# Fitting a minibinder to a Sphingomonas acyl-CoA thioesterase

This site on a Sphingomonas acyl-CoA thioesterase poses a mixed chemical problem: a strand offering backbone hydrogen bonds lies beside a helix bearing both greasy and charged side chains. An 88-residue minibinder has to accommodate both.

Target sequence: MLGHINNVAMAALFESGRVRFNKAMDLSGWHGHRWLVAKVEINYLAEGHFPGDVEIATGVGDIGTRSWYLLSTAFQNGEPIATCDTVIVMSGGVNATALPLEFRAGLEAHRIRRG

Starting binder, the first lead: MSDIKTRKVIIDFVVDLEGEDGKVLEFPATITVEKKRDGGEYTTIKLAVEIVSNDDLSEEDAERADELRDRLILMAAEADEAGLLFDN

Folding the sequences together gives this model.
């Protein structure tokens, strides 16, 4: 496989990035809570190419009552080639009023400020 | 100067999954694909999938719903690259 990074490959790279981010934040199964990916939106900005490294940067965007955004950008040779916005909703647990304070604080610590 | 054109398709549907207890779980879902043409052929600039989750899914059902959403985004990307979403 040589040539441009197709749309399917880009989607898979973003999925892998989300998995790595969530694992690093220890978000899976947090204190009996579960979470669902409610929306994934990929914006294709430029054509990427194989061979070549693609870097995925992920941070936390807006944080809602029981939901939050993950904002990812894919780079190749320092240039953004795509973004992926993911909406995640925390589900489960017996108290479903709001995100636990410690969990929200963890999200805030990874919040990105770029516009 | 070339004309810049955009086109968008929005597909709303319901996906059914069999839950742990044999009941049918219904997930309203939306696929959005947007394309742009700047002097050449249309290229994809946005692909999005949204699933409206039901409340308080079991852990197993929630994992199946996440897998479904991941599969839908890849299937949508494949259909788009195959030229199946816009007919022309």
């Amino acid at each position: 496989m040589l040539g441009h990074i197709n749309n399917v490959a880009m989607a898979a790279l973003f999925e892998s990035g989300r998995v790595r981010f969530n694992k690093a934040m220890d978000l899976s199964g947090w204190h009996g809570h579960r979470w669902l990916v409610a929306k994934v939106e990929i914006n294709y900005l430029a054509e990427g190419h194989f061979p070549g490294d693609v870097e995925i940067a992920t941070g936390v965007g807006d944080i809602g009552t029981r939901s939050w955004y993950l904002l990812s950008t894919a780079f190749q040779n320092g240039e953004p080639i795509a973004t992926c916005d993911t909406v995640i909703v925390m589900s489960g647990g017996v108290n479903a009023t709001a995100l636990p304070l410690e969990f929200r604080a963890g999200l805030e610590a990874h919040r990105i400020r770029r516009g | 100067m070339s004309d810049i054109k955009t086109r968008k398709v929005i597909i709303d549907f319901v996906v059914d999954l069999e839950g742990e207890d044999g009941k049918v779980l219904e997930f309203p879902a939306t696929i959005t694909v947007e394309k742009k043409r700047d002097g050449g052929e249309y290229t994809t600039i946005k692909l999005a999938v949204e699933i409206v989750s039901n409340d308080d899914l079991s852990e197993e059902d929630a994992e199946r719903a996440d897998e479904l959403r991941d599969r839908l985004i890849l299937m949508a990307a494949e259909a788009d690259e195959a030229g199946l979403l816009f007919d022309n």

All structures and outcomes here are computed, and none is confirmed by experiment. Substitutions are always in the binder.

## A48S

Binder Ala48, in the third strand, rests against target Glu41.

Q: True or false: A48S and the current lead are predicted to bind about equally?

A: True, so the lead stays. Serine keeps the contact, suggesting that either small side chain fits.

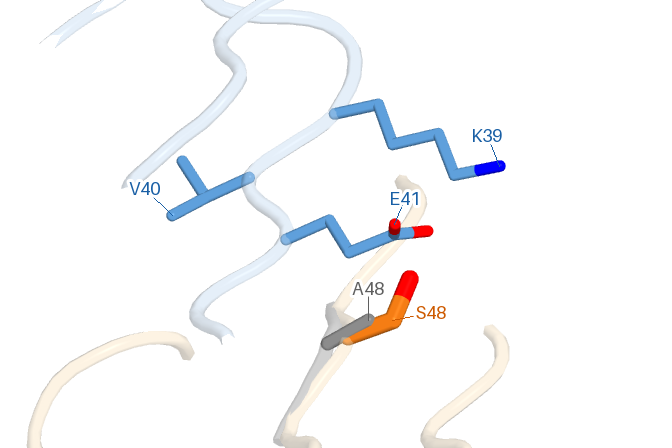
A48S near target Lys39, Val40 and Glu41, with the old side chain gray, the new orange and target residues blue. These views use one predicted model apiece and draw its polar contacts as dashes; the discussion ignores those that don't recur across predictions.

## T44L and L47V

Binder Thr44 lies against target Tyr44, and binder Leu47 pairs its backbone with target Ile42.

Q: Following both substitutions, how does predicted binding compare?

A: It is far worse, with no reliable placement. Either change may disturb the pairing strand.

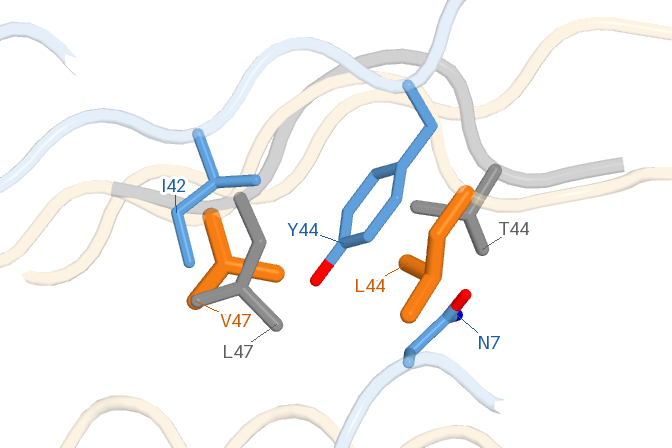
T44L and L47V overlaid on the earlier pose, near target Asn7, Ile42 and Tyr44.

## S2K and E59V

Binder Ser2, in a loop, makes no lasting contact; helical Glu59 leans on target Arg34.

Q: Do these substitutions weaken predicted binding?

A: No, they strengthen it, making this candidate the current lead. Lys2 has no lasting contact either and Val59 only grazes target Arg34, so contacts do not explain the gain.

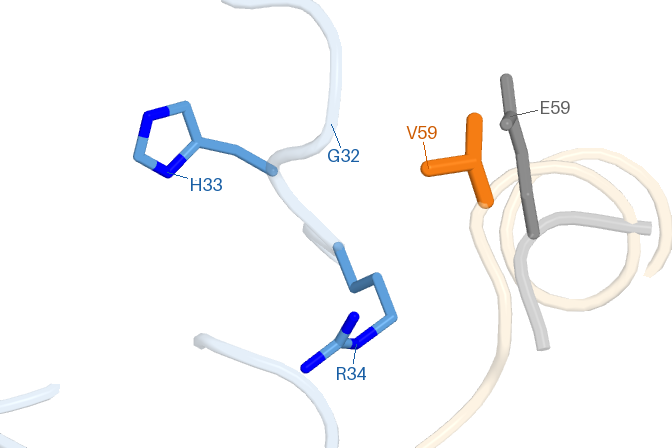
E59V near target Gly32, His33 and Arg34.

## D66N

Helical binder residue Asp66 hydrogen-bonds to the backbone of target Val37.

Q: True or false: D66N leaves predicted binding about equal?

A: False; it improves, and Asn66 is carried forward. It bonds to the backbones of target Trp35 and Val37 and packs against the latter. An amide both donates and accepts hydrogen bonds, which probably suits this backbone better than a carboxylate.

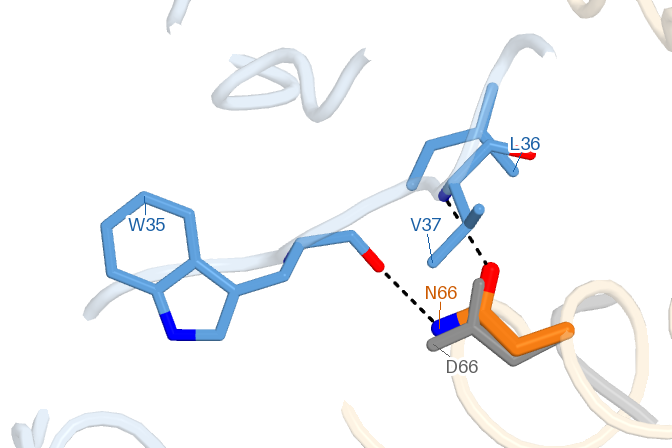
D66N near target Trp35, Leu36 and Val37.

## I45F and A65N

Binder Ile45 pairs its backbone with target Tyr44, while helical Ala65 brushes target Leu36.

Q: How does this candidate compare with the current lead?

A: It is predicted to bind far worse and finds no dependable pose. The ring may crowd the strand, or asparagine may destabilize the helix.

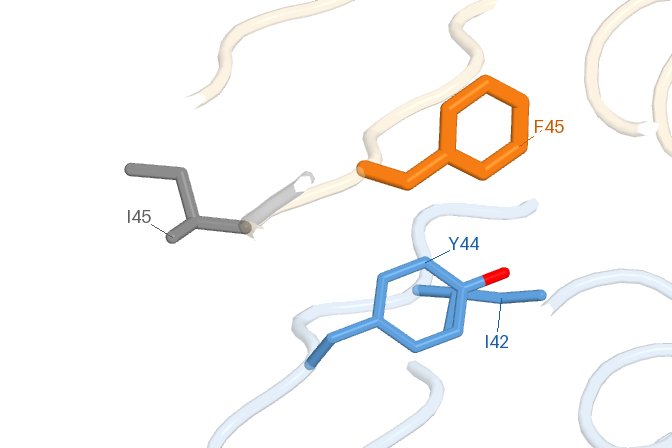
I45F overlaid on the earlier pose, near target Ile42 and Tyr44.

## D80K and E81I

Binder Asp80 and Glu81, both helical, hydrogen-bond to target Asn7, with Glu81 also reaching its backbone.

Q: Is this candidate a less effective binder in the model?

A: Yes. Lys80 only skims target Asn7 and Ile81 loses steady contact. The missing hydrogen bonds are the likely cost.

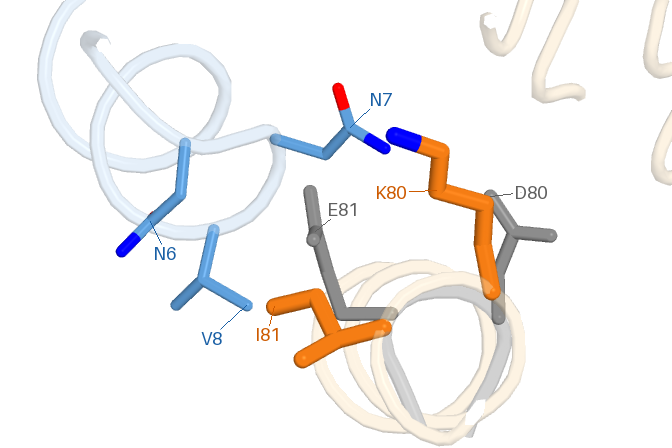
D80K and E81I near target Asn6, Asn7 and Val8.

## K46A and I51T

Binder Lys46 forms a salt bridge with target Glu41. Binder Ile51 contacts target Leu36 and pairs its backbone with target Ala38.

Q: True or false: predicted binding stays about equal?

A: False; it is worse. Ala46 loses the salt bridge, and Thr51 keeps its backbone bond but leaves target Leu36. Either loss could matter.

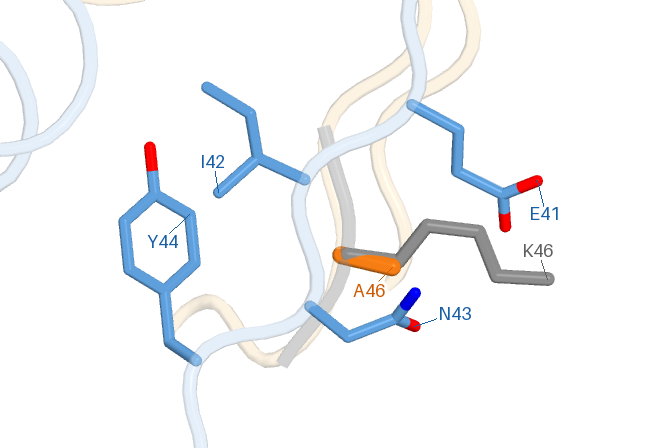
K46A near target Glu41, Ile42, Asn43 and Tyr44.

## I73L

Helical binder residue Ile73 nestles against target Val40 and Ile42.

Q: Following I73L, how does predicted binding compare?

A: It is comparable, and Ile73 stays. Leucine keeps target Val40 and trades Ile42 for Ala11, apparently an even hydrophobic exchange.

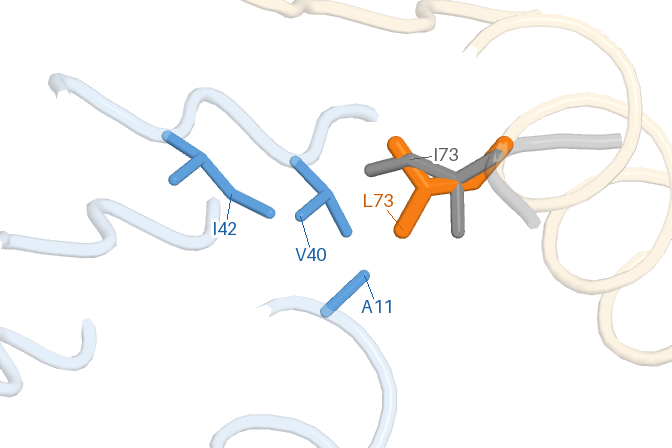
I73L near target Ala11, Val40 and Ile42.

## V59E

Binder Val59 lightly touches target His33 and Arg34.

Q: Does restoring glutamate weaken predicted binding?

A: No, it is about equal, and the lead stands. Glu59 merely grazes target Arg34, so valine itself appears dispensable.

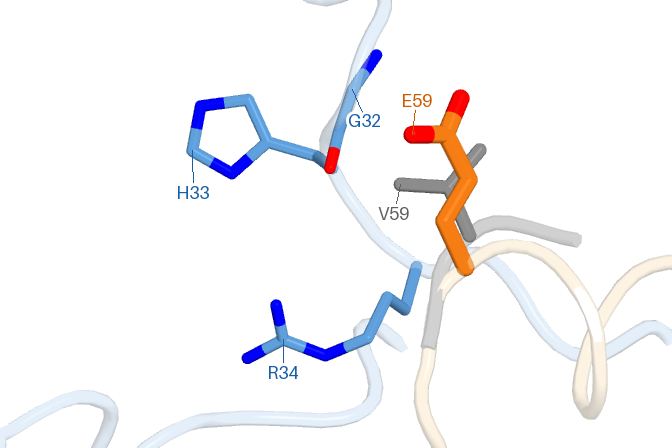
V59E near target Gly32, His33 and Arg34.

## I45M and D55Y

Binder Ile45 bonds through its backbone to target Tyr44; loop residue Asp55 brushes target Ser91.

Q: True or false: this candidate and the current lead are predicted to bind about equally?

A: True, and neither substitution is kept. Both contacts persist, plausibly because one uses backbone and the other is marginal.

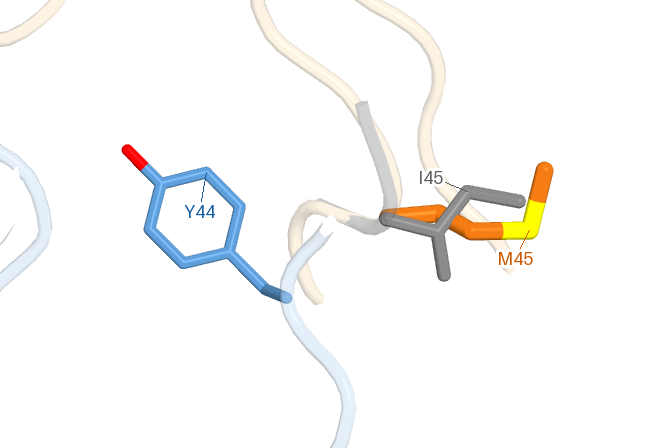
I45M near target Tyr44.

## K46R and E78P

Binder Lys46 pairs with the charge of target Glu41, and helical Glu78 rests on target Val8.

Q: How does predicted binding compare after both substitutions?

A: It is far worse, without a trustworthy pose. Arginine preserves the charge, so helix-breaking proline is the likelier cause, though neither is tested alone.

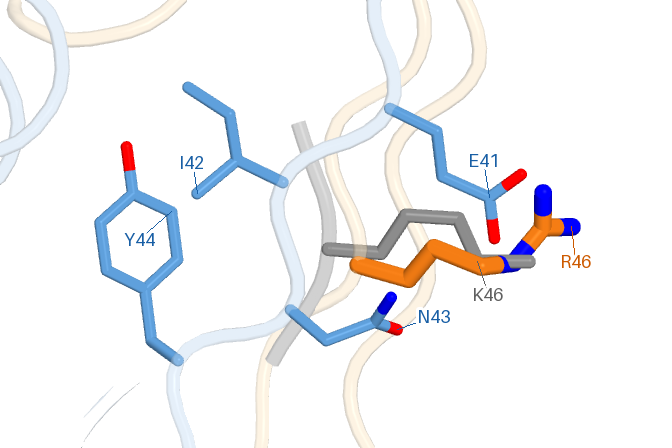
K46R near target Glu41, Ile42, Asn43 and Tyr44.

## V59E and N66D

Binder Val59 skims target His33 and Arg34, while Asn66 bonds to the backbones of target Trp35 and Val37.

Q: Does reverting both weaken predicted binding?

A: Yes, greatly. Glu59 leans on target Arg34, Asp66 loses the bond to target Trp35, and binder Leu57 loses its backbone bond to Arg34. Since V59E alone changes little, N66D is probably responsible.

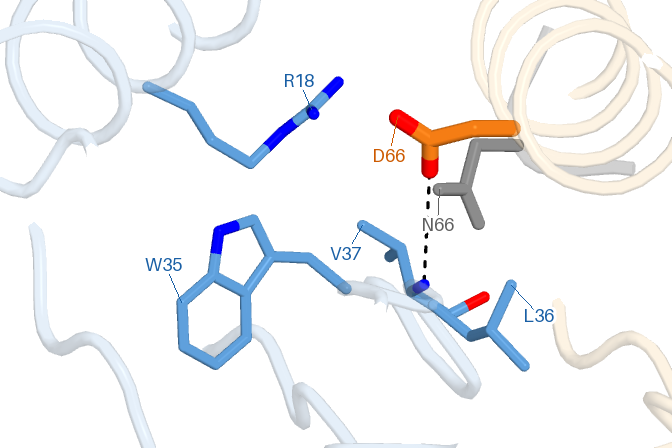
N66D near target Arg18, Trp35, Leu36 and Val37.

## I45V and D56E

Binder Ile45 pairs with target Tyr44; loop residue Asp56 brushes target Arg34 and Gly92 through Val94.

Q: True or false: predicted binding stays about equal?

A: True, so the lead is unchanged. Val45 keeps the backbone bond and Glu56 grazes only target Gly93. Both changes are conservative, which probably explains the tolerance.

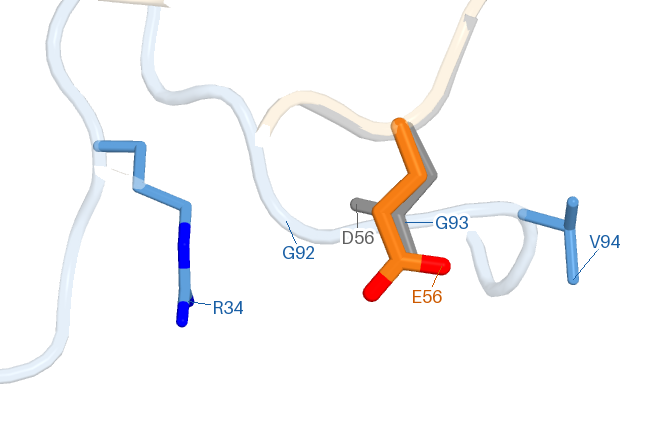
D56E near target Arg34, Gly92, Gly93 and Val94.

## T44Y and L57D

Binder Thr44 contacts target Tyr44, and loop residue Leu57 makes a backbone hydrogen bond with target Arg34.

Q: How does this candidate compare with the current lead?

A: Predicted binding is far worse, and its placement is uncertain. Tyrosine may be too bulky, or aspartate may unsettle the loop.

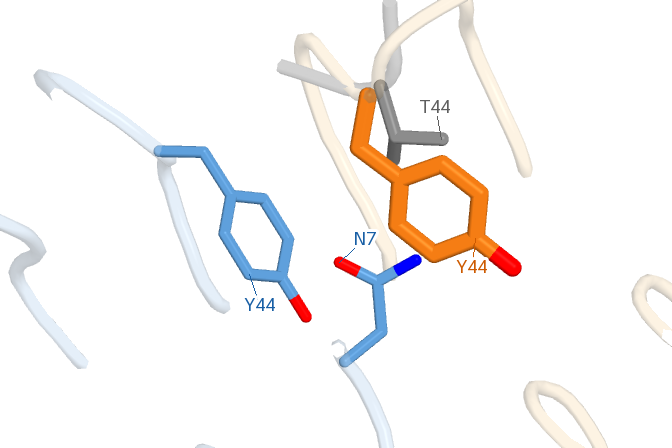
T44Y near target Asn7 and Tyr44.

## S58Q and D70Q

Binder loop residue Ser58 grazes target Arg34. Helical Asp70 forms a salt bridge with target Arg18 but presses against negative target Glu15.

Q: Do these substitutions weaken predicted binding?

A: No, it improves, and this candidate becomes the current lead. Gln70 packs against target Glu15 and hydrogen-bonds to Arg18. Gln58 remains peripheral, while binder Leu57 and Arg69 settle against target Leu36. Relieved repulsion is a plausible reason, though neither substitution is isolated.

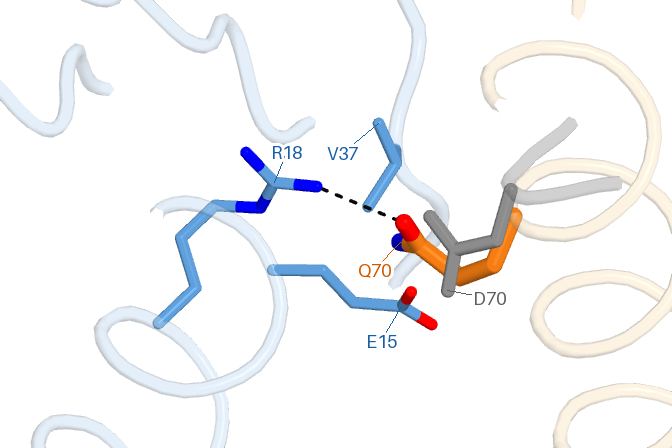
D70Q near target Glu15, Arg18 and Val37.

## K46P and E81Q

Binder Lys46 forms its salt bridge with target Glu41; binder Glu81 hydrogen-bonds to target Asn7 and touches Val8.

Q: True or false: predicted binding stays about equal?

A: False; it is far worse, with no credible pose. Proline removes a charge and a backbone donor, probably distorting the strand, but Gln81 may contribute.

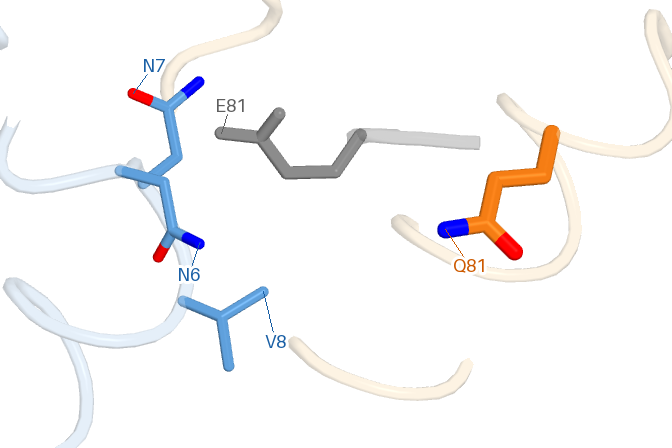
E81Q overlaid on the earlier pose, near target Asn6, Asn7 and Val8.

## L74V and E78P

On the binder's helix, Leu74 covers target Ala11 and Ala12, and Glu78 meets target Val8.

Q: Following both substitutions, how does predicted binding compare?

A: It is far worse, and the pose changes. Val74 now meets target Ala57, while Pro78 brushes target Leu13, Gly52 and Asp53. Both residues suit helices poorly and may deform this one.

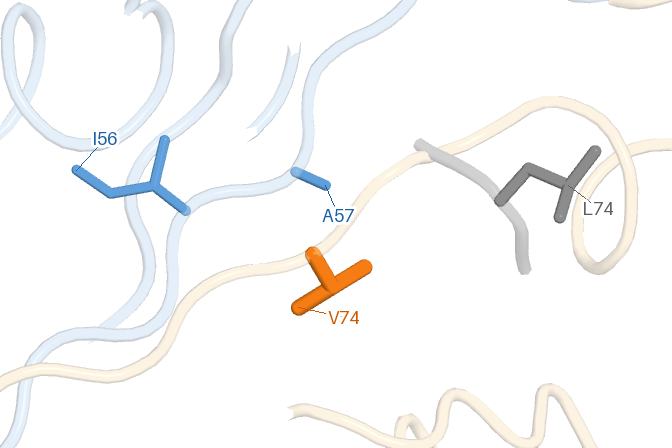
L74V near target Ile56 and Ala57, with the old binder overlaid on the new pose.

## The resulting design

The best design carries S2K, S58Q, E59V, D66N and D70Q. It is predicted to bind far better than the start, with a confidently modelled interface.

Final sequence: MKDIKTRKVIIDFVVDLEGEDGKVLEFPATITVEKKRDGGEYTTIKLAVEIVSNDDLQVEDAERANELRQRLILMAAEADEAGLLFDN

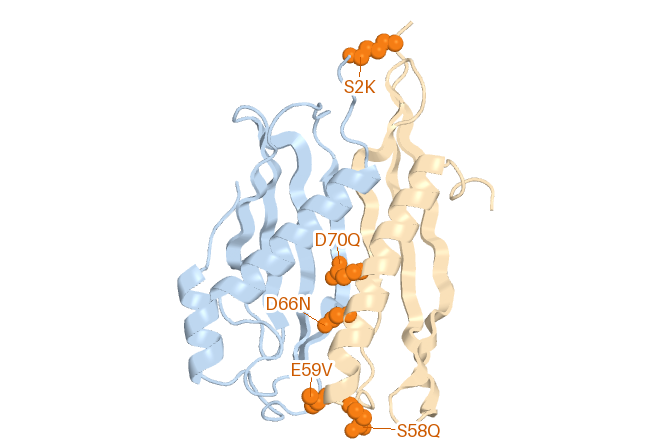
The final complex, with the target pale blue, the binder pale orange and changed side chains as orange spheres.

## What this target wants

The predictions favor a binder strand whose positions 45, 47, 49 and 51 pair with the backbones of target Tyr44, Ile42, Val40 and Ala38, with Lys46 facing target Glu41. Binder position 45 accepts isoleucine, methionine or valine, and 48 alanine or serine.

On the binder's helix, the best-supported preference is Asn66 over aspartate, facing the backbones of target Trp35 and Val37. Neutral Gln70 appears to suit target Glu15 and Arg18. Hydrophobic binder residues 57, 73 and 74 cover target Leu36, Val40 and Ala11, while polar Glu81 bonds to target Asn7.

On evidence from paired substitutions, the predictions discourage proline in the binder's strand or helix, larger residues at 44, phenylalanine at 45, aspartate at 57, and giving up the polar contacts at 46, 80 and 81.